# Substitutions in a minibinder against a Pseudomonadota monooxygenase

The starting design was a 90-residue, four-helix minibinder that lay against a Pseudomonadota monooxygenase, mainly through helices 2 to 4 and its C-terminal tail. All structures and binding effects came from computation rather than measurement.

Target sequence: MAPCIVVCHFQLPVPTEAQFIEIAKRSAPMFRQLGERGLVSKDYVRGEGGAGGVYVWESRAAAEAWFTEAKLAEYAQIFGARPTLTWYDAHLTVDNKAGQVRINGQPVAGS

Starting binder sequence: NDNDEGANDEELIDIIKEVLVEVIEKLAKENGVPVDDLDPDDYTFLELLLEATEFFDNIDELYDYMSKLLEKKGFKKAAKKFDYILNFMF

Computed backbone of the complex, before any changes:
Amino acid sequence: MAPCIVVCHFQLPVPTEAQFIEIAKRSAPMFRQLGERGLVSKDYVRGEGGAGGVYVWESRAAAEAWFTEAKLAEYAQIFGARPTLTWYDAHLTVDNKAGQVRINGQPVAGS
Amino acid sequence: NDNDEGANDEELIDIIKEVLVEVIEKLAKENGVPVDDLDPDDYTFLELLLEATEFFDNIDELYDYMSKLLEKKGFKKAAKKFDYILNFMF
């Protein structure tokens, strides 16, 4: 099953690096627990025009279970606008730290 | 008695923003930092949260201060909502 990448961007005044890390750290335990619900990894990202997250999910279904309309409406209340979501099916992955190529999430022979 | 019984999520966020403004204005005055009267309706929750962080060493100290104040005011649902929001940002 292909992993799903979701790029979530909030257009907001960019917090300082220190502010961003302090706030993001508090939520990290919850996103760690989402590993049981198919979250492979999340990079909290801070950049031009805002902040957000780059999520790798085991499947599109897992990502859809998190990014519901109710969740997006809640984020809109918190941040003043709905986040922009960009969805990708990650059919082929090169993972140099693991020493693998994966096709639809499955390691292939030949390191 | 809960002063925010029956409040929906939008109303709970409004309560949190009002108390954040109160905290910012009080702590700014105590620290000699100029701040104009803030209207919570002119700012998002995040903008007020970021401003409030200027008066604390870390987000956990801000959380503890806010949680205590919200509960003292009888806003138990807002205190729970504030905790929830901070655990799910960004």
């Amino acid at each position: 099953m292909a992993p799903c990448i979701v790029v979530c961007h909030f257009q907001l005044p960019v917090p300082t690096e220190a502010q961003f890390i302090e706030i993001a750290k508090r939520s990290a335990p919850m996103f760690r627990q989402l590993g049981e619900r198919g979250l492979v990894s999340k990079d909290y990202v801070r950049g031009e025009g805002g902040a957000g997250g780059v999520y790798v999910w085991e499947s599109r279904a897992a990502a859809e279970a998190w990014f519901t309309e109710a969740k997006l409406a809640e984020y809109a209340q918190i941040f003043g606008a709905r986040p922009t979501l960009t969805w990708y099916d990650a059919h082929l992955t090169v993972d140099n730290k693991a020493g693998q190529v994966r096709i639809n999430g499955q390691p292939v022979a030949g390191s | 008695n809960d002063n925010d019984e029956g409040a929906n999520d939008e109303e709970l966020i409004d309560i949190i923003k009002e108390v954040l403004v109160e905290v910012i204005e009080k702590l700014a005055k105590e620290n000699g930092v100029p701040v104009d009267d803030l209207d919570p309706d002119d700012y998002t929750f995040l903008e007020l949260l970021l401003e409030a962080t200027e008066f604390f060493d870390n987000i956990d100290e801000l959380y503890d201060y806010m949680s205590k104040l919200l509960e003292k005011k009888g806003f138990k649902k807002a205190a729970k909502k504030f905790d929830y929001i901070l655990n799910f940002m960004f």

The binder's helix 2 and tail covered hydrophobic target residues, including Leu12, Phe20, Ile23, Ile78 and Phe79, while helices 3 and 4 supplied salt bridges to target Arg26 and Glu74. Each variant was built on the running best, initially this design, and compared with it.

## 1. N87D

Binder Asn87, in helix 4, only grazed target Arg26, Ser27 and Met30. Predicted affinity with N87D was essentially unaltered, and the substitution was not kept. Aspartate added a faint contact with target Phe31 but formed no salt bridge, which may explain the indifference.

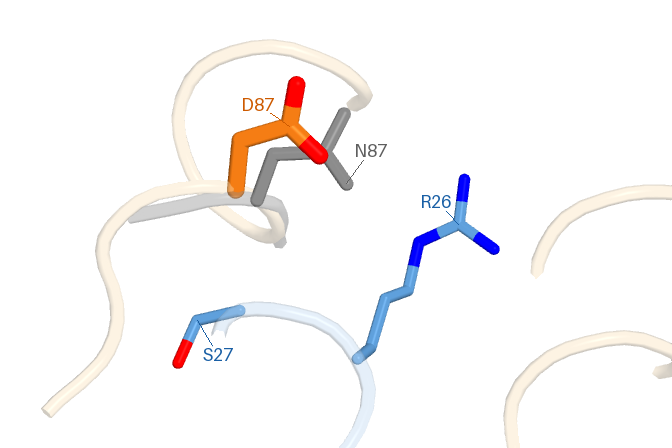
N87D beside target Arg26 and Ser27, with the old side chain gray, the new one orange and target residues blue. These views use one predicted model apiece and draw its polar contacts as dashes; the description keeps to bonds found in a majority of the models.

## 2. F45Y/L49E/N58V

In binder helix 2, Phe45 rested on target Ile78 and Leu49 on target Ile23; loop residue Asn58 brushed target Glu22. The substitutions hurt predicted binding and were dropped. The binder shifted, Tyr45 only skimmed target Phe79, and neither Glu49 nor Val58 held a contact. Binder Leu46 also lost its partners, suggesting that added polarity had unseated helix 2.

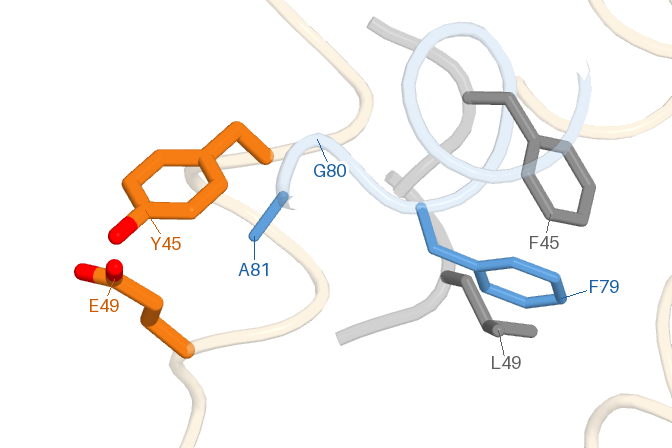
F45Y and L49E with target Phe79, Gly80 and Ala81, the old binder overlaid on the new pose.

## 3. L49A/L50G/N87S

Binder Leu49 contacted target Ile23, Leu50 lay against target Pro15 and Gln19, and Asn87 was peripheral. There was reason to expect weaker binding from this variant, which was set aside. Ala49 lost contact, Gly50 kept only a backbone hydrogen bond to target Gln19, and Ser87 stayed peripheral. Reduced packing and glycine's poor helix propensity were plausible causes.

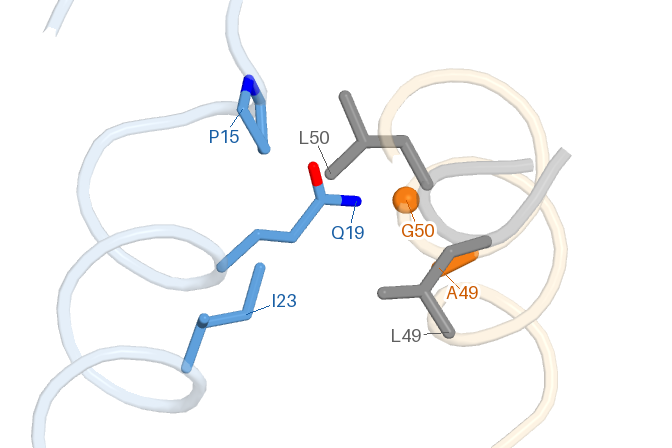
L50G and L49A with target Pro15, Gln19 and Ile23.

## 4. L46K/N87L/F88N

Binder Leu46, in helix 2, touched target Leu12 and Phe79, while Phe88, next to the peripheral Asn87, met target Trp66. In silico, the substitutions lowered affinity sharply and were rejected. No reliable binding pose emerged. Lysine may have suited the hydrophobic patch poorly, but its effect was not isolated.

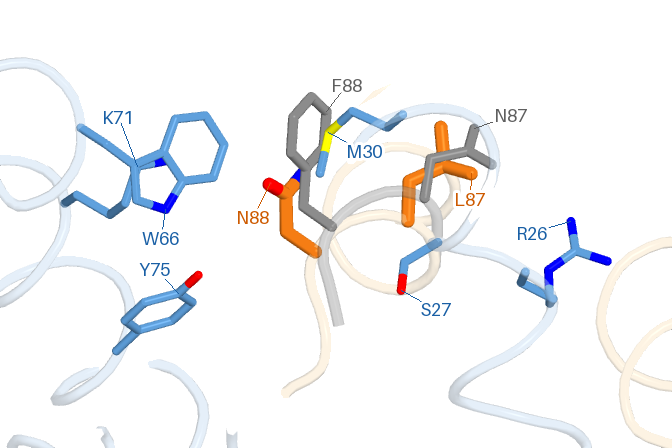
F88N and N87L with target Arg26, Ser27, Met30, Trp66, Lys71 and Tyr75.

## 5. A7L

Binder Ala7 sat in a loop with no lasting target contact. The A7L variant was predicted to bind about as tightly as the running best and was not retained. Leucine likewise found no partner, probably because it lay too far from the target.

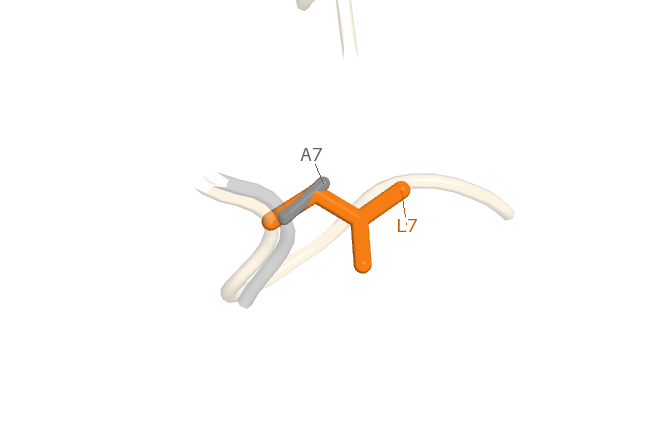
A7L, with no target residue near enough to draw.

## 6. I85Y/L86Q/F90I

In binder helix 4, Ile85 touched target Ile78 and Leu86 target Arg26. The binder's terminal Phe90 nestled among target Phe20, Ile23, Ala51 and Phe79. Computed affinity was far lower for this variant, and it was discarded. Tyr85 and Gln86 added contacts, but Ile90 lost target Ile23, Ala51 and a backbone hydrogen bond to Tyr55. A smaller, branched side chain may have filled this pocket poorly.

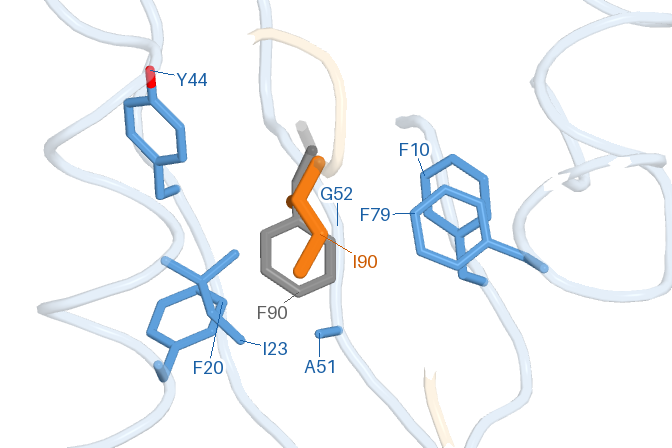
F90I among target residues including Phe20, Ile23, Ala51, Gly52 and Phe79.

## 7. D60E/L86F/F88L

Binder Asp60, in helix 3, formed a salt bridge with target Arg26, which binder Leu86 also touched; Phe88 met target Trp66. Predicted affinity was little changed, so the running best stood. Glu60 and Phe86 preserved the old contacts, and Leu88 lay against target Trp66, Tyr75 and Ile78. Conserving charge and hydrophobicity apparently sufficed.

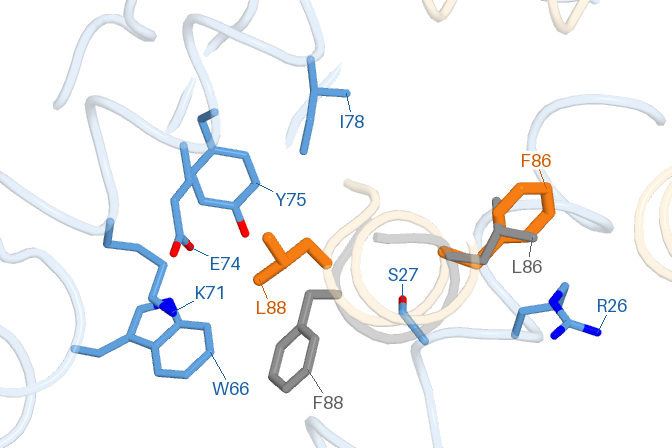
F88L and L86F with target residues including Arg26, Trp66, Tyr75 and Ile78.

## 8. E47P/L50F/F90R

Binder Glu47 grazed target Pro13, Leu50 covered target Pro15 and Gln19, and Phe90 occupied the pocket. These substitutions badly hurt predicted binding and were dropped. The binder could not be placed with confidence. Proline may have distorted helix 2, and burying arginine among hydrophobic residues was probably costly.

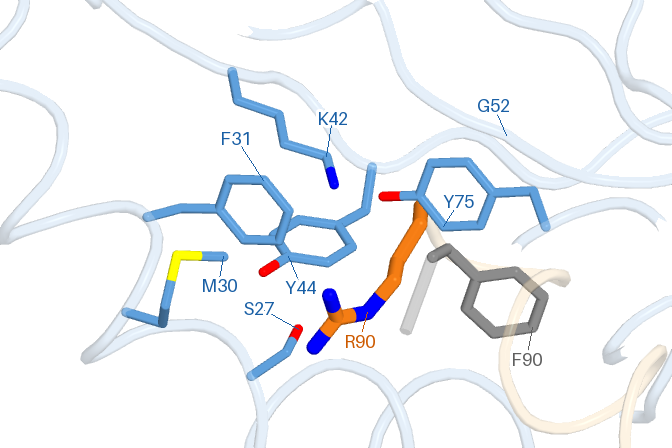
F90R overlaid on the earlier design's pose, with target residues including Phe31, Lys42 and Tyr44.

## 9. D60E/Y63D/F88S

Binder Asp60 and Tyr63 engaged target Arg26 from helix 3, and Phe88 touched target Trp66. Binding was expected to be neither stronger nor weaker, and the variant was not adopted. Glu60 and Asp63 both formed salt bridges with target Arg26, while Ser88 touched target Met30. The extra charge pair may have offset lost aromatic packing.

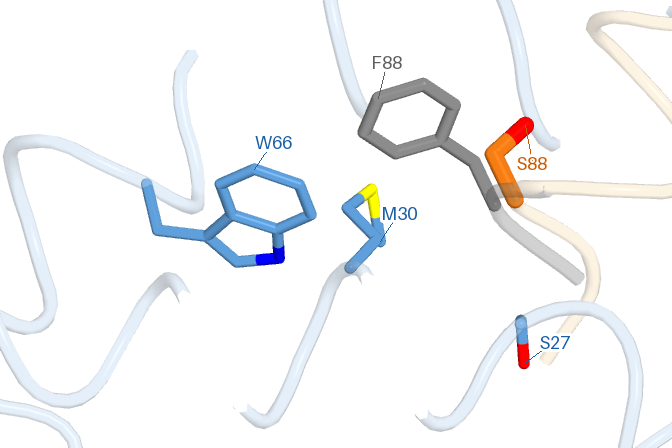
F88S with target Ser27, Met30 and Trp66.

## 10. E10V/D83S/L86M

Binder Glu10, in helix 1, brushed target Gln77; in helix 4, Asp83 formed a salt bridge with target Arg26 and Leu86 leaned on it. In silico, the substitutions raised affinity, and this variant became the running best. Val10 remained marginal and Ser83 lost contact, but binder Asn87 and the Met86 backbone now hydrogen-bonded to target Arg26. This rearrangement may have helped, although no single substitution could be credited.

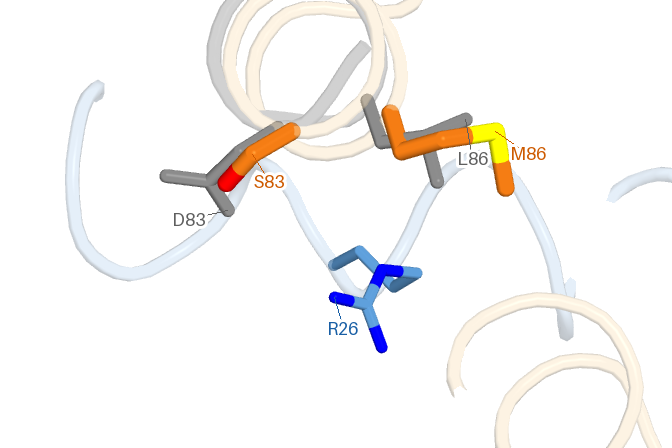
L86M and D83S with target Arg26.

## 11. L46E/N87D/F90Y

Binder Leu46 touched target Leu12 and Phe79, Asn87 hydrogen-bonded to target Arg26, and Phe90 filled the pocket. The modelled complex was about as tight as that of the running best, which stayed in place. Asp87 lost the hydrogen bond, but Glu46 kept both packing partners despite its charge. Tyr90 held the pocket and added target Ile23, consistent with a preference for an aromatic ring.

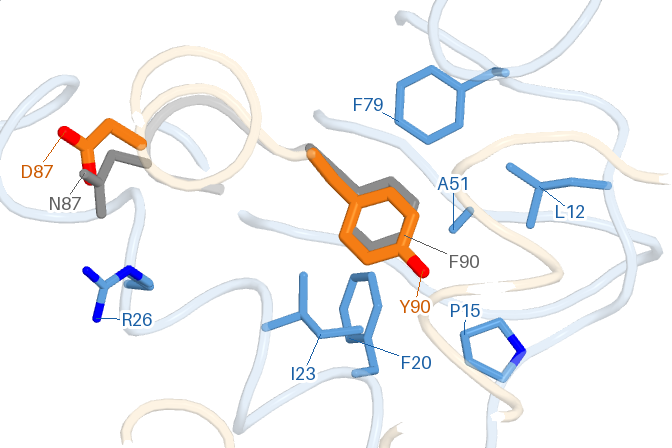
F90Y and N87D with target residues including Phe20, Ile23, Arg26, Ala51 and Phe79.

## 12. I13Q/T44Y/E47V

Binder Ile13, in helix 1, contacted target Gln77, loop residue Thr44 met target Phe79, and Glu47 skimmed target Pro13. Predicted affinity fell far below that of the running best, and the variant was rejected. No dependable pose remained, so contacts could not explain the loss. Crowding by the bulky Tyr44 was one possibility.

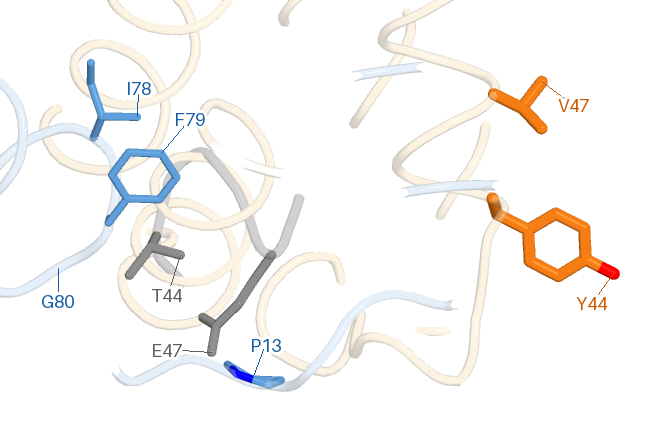
T44Y and E47V overlaid on the earlier design's pose, with target Pro13, Ile78, Phe79 and Gly80.

## 13. D60Y/M89L/F90M

Binder Asp60 paired with target Arg26, while in the tail Met89 touched target Ile23 and Phe79 and Phe90 sat in the pocket. Predicted affinity was severely compromised, and the variant was discarded. Its placement on the target was uncertain. Removing the acid, the terminal ring or both could have been responsible.

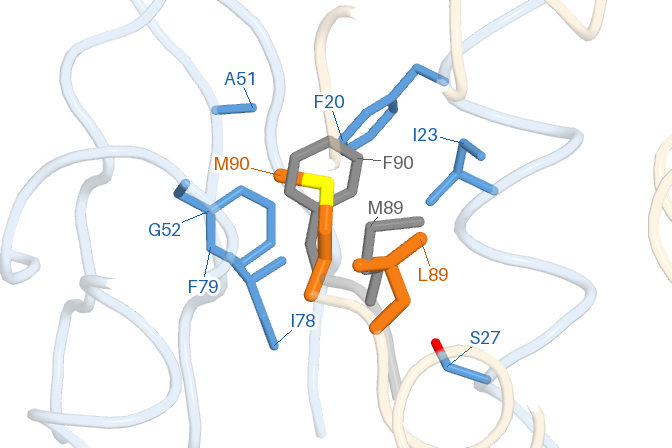
F90M and M89L with target residues including Phe20, Ile23, Ala51 and Phe79.

## 14. L49I/I59K/Y63F

Binder Leu49 touched target Ile23; in helix 3, Ile59 lay against target Glu22 and Ile23, and Tyr63 against target Arg26. The combination greatly harmed modelled binding and was not kept. Ile49 and Phe63 retained their partners, whereas Lys59 lost target Ile23 and a backbone hydrogen bond to Glu22. It now lay beside target Arg26, where like charges may have repelled.

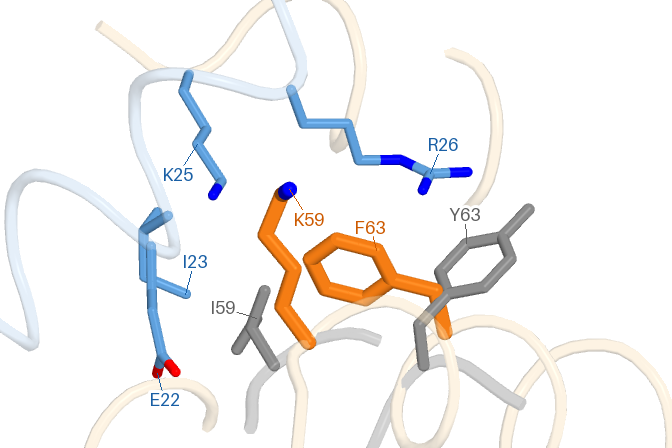
I59K and Y63F with target Glu22, Ile23, Lys25 and Arg26.

## 15. E47Q/D60A/F90E

Binder Glu47 lightly touched target Pro13, Asp60 paired with target Arg26, and Phe90 contacted target Phe20, Ala51 and Phe79. There was reason to expect much weaker binding, and the variant was dropped. No trustworthy pose was found. A carboxylate in the hydrophobic pocket and the missing salt bridge were both plausible causes.

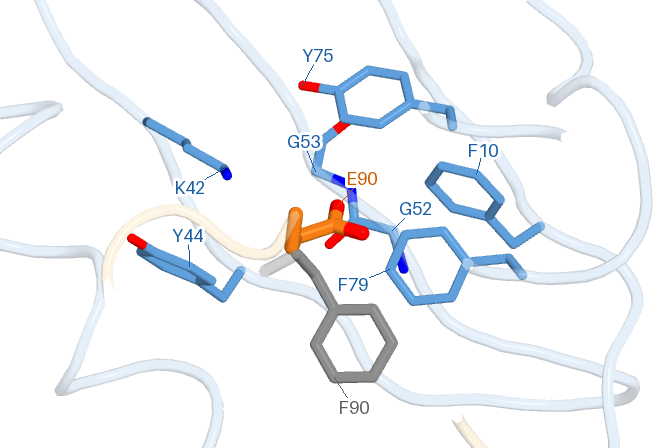
F90E with target residues including Phe10, Lys42, Tyr44 and Phe79.

## 16. L46F

Binder Leu46 rested against target Leu12 and Phe79. In silico, L46F alone raised affinity and was carried forward. Phe46 kept both partners and gained a backbone-to-backbone hydrogen bond with target Ile78. Binder Thr44 and Glu47 gained packing against target Gly80 and Pro13, respectively, while binder Leu49 and Leu50 lost theirs. The larger ring probably seated the start of helix 2 more snugly.

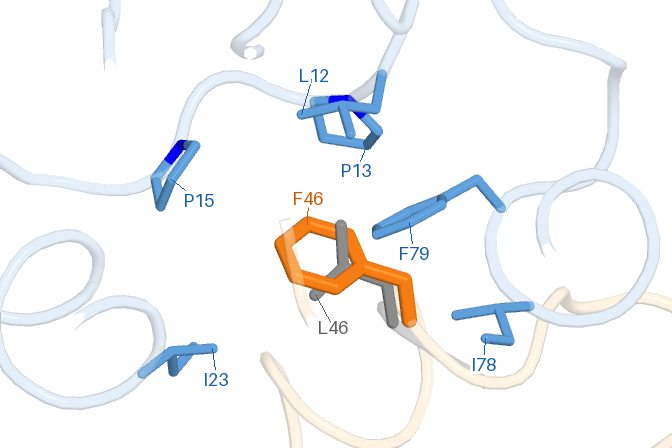
L46F with target Leu12, Pro13, Pro15, Ile23, Ile78 and Phe79.

## 17. L49I/E54A/Y84K

Binder Leu49 and Glu54 now only brushed target Ile23 and Gln19, respectively, while Tyr84, in helix 4, touched and hydrogen-bonded to target Glu74. The variant was predicted to bind more tightly than the running best and replaced it. Ile49 stayed marginal, Ala54 made no lasting contact, and Lys84 formed a salt bridge with target Glu74. That charge pair was a likely contributor, though it was not tested alone.

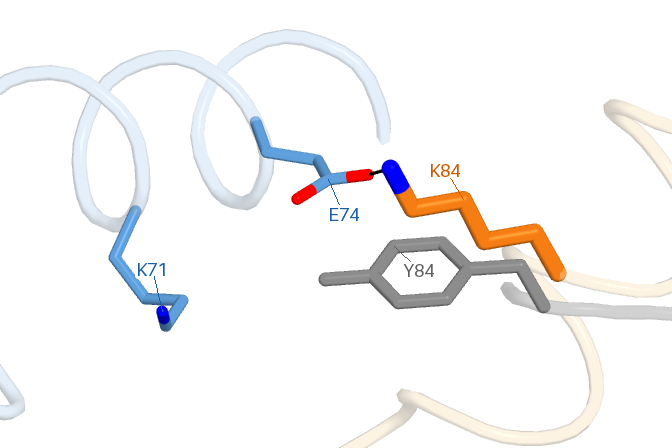
Y84K with target Lys71 and Glu74.

## The final design and what the target favors

The overall best design carried E10V/L46F/L49I/E54A/D83S/Y84K/L86M. It had a confidently modelled interface and was predicted to bind far better than the starting design.

Final binder sequence: NDNDEGANDVELIDIIKEVLVEVIEKLAKENGVPVDDLDPDDYTFFELILEATAFFDNIDELYDYMSKLLEKKGFKKAAKKFSKIMNFMF

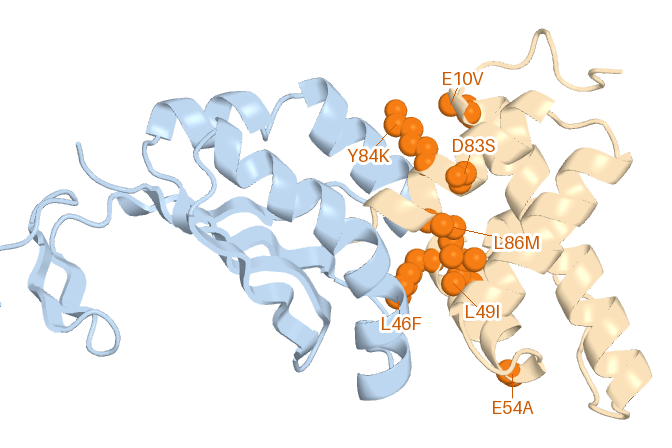
The final complex, with the target pale blue, the binder pale orange and side chains that differ from the start as orange spheres.

The predictions favored aromatic anchors at binder positions 46 and 90, both touching target Phe79. Phenylalanine at 46 gave the only gain traced to a single substitution, although glutamate was tolerated there in one combination. Position 90 accepted phenylalanine or tyrosine. Hydrophobic binder residues Phe45, Ile59, Ile85 and Met89 covered target Ile23 and Ile78. Binder Phe88 made broad contacts, yet leucine and serine were tolerated in its place.

Around this core, the predictions favored complementary polar groups on the binder: an acid at 60 and hydrogen bonds from 86 and 87 for target Arg26, and lysine at 84 for target Glu74. They disfavored variants with a non-aromatic residue at 90, no acid at 60, lysine at 46 or 59, or polar, very small or helix-breaking replacements at 45, 49 and 50. Variants altering binder Thr44 or Glu47 also fared poorly. These cautions all came from combined substitutions, so the cost of each alone remained uncertain.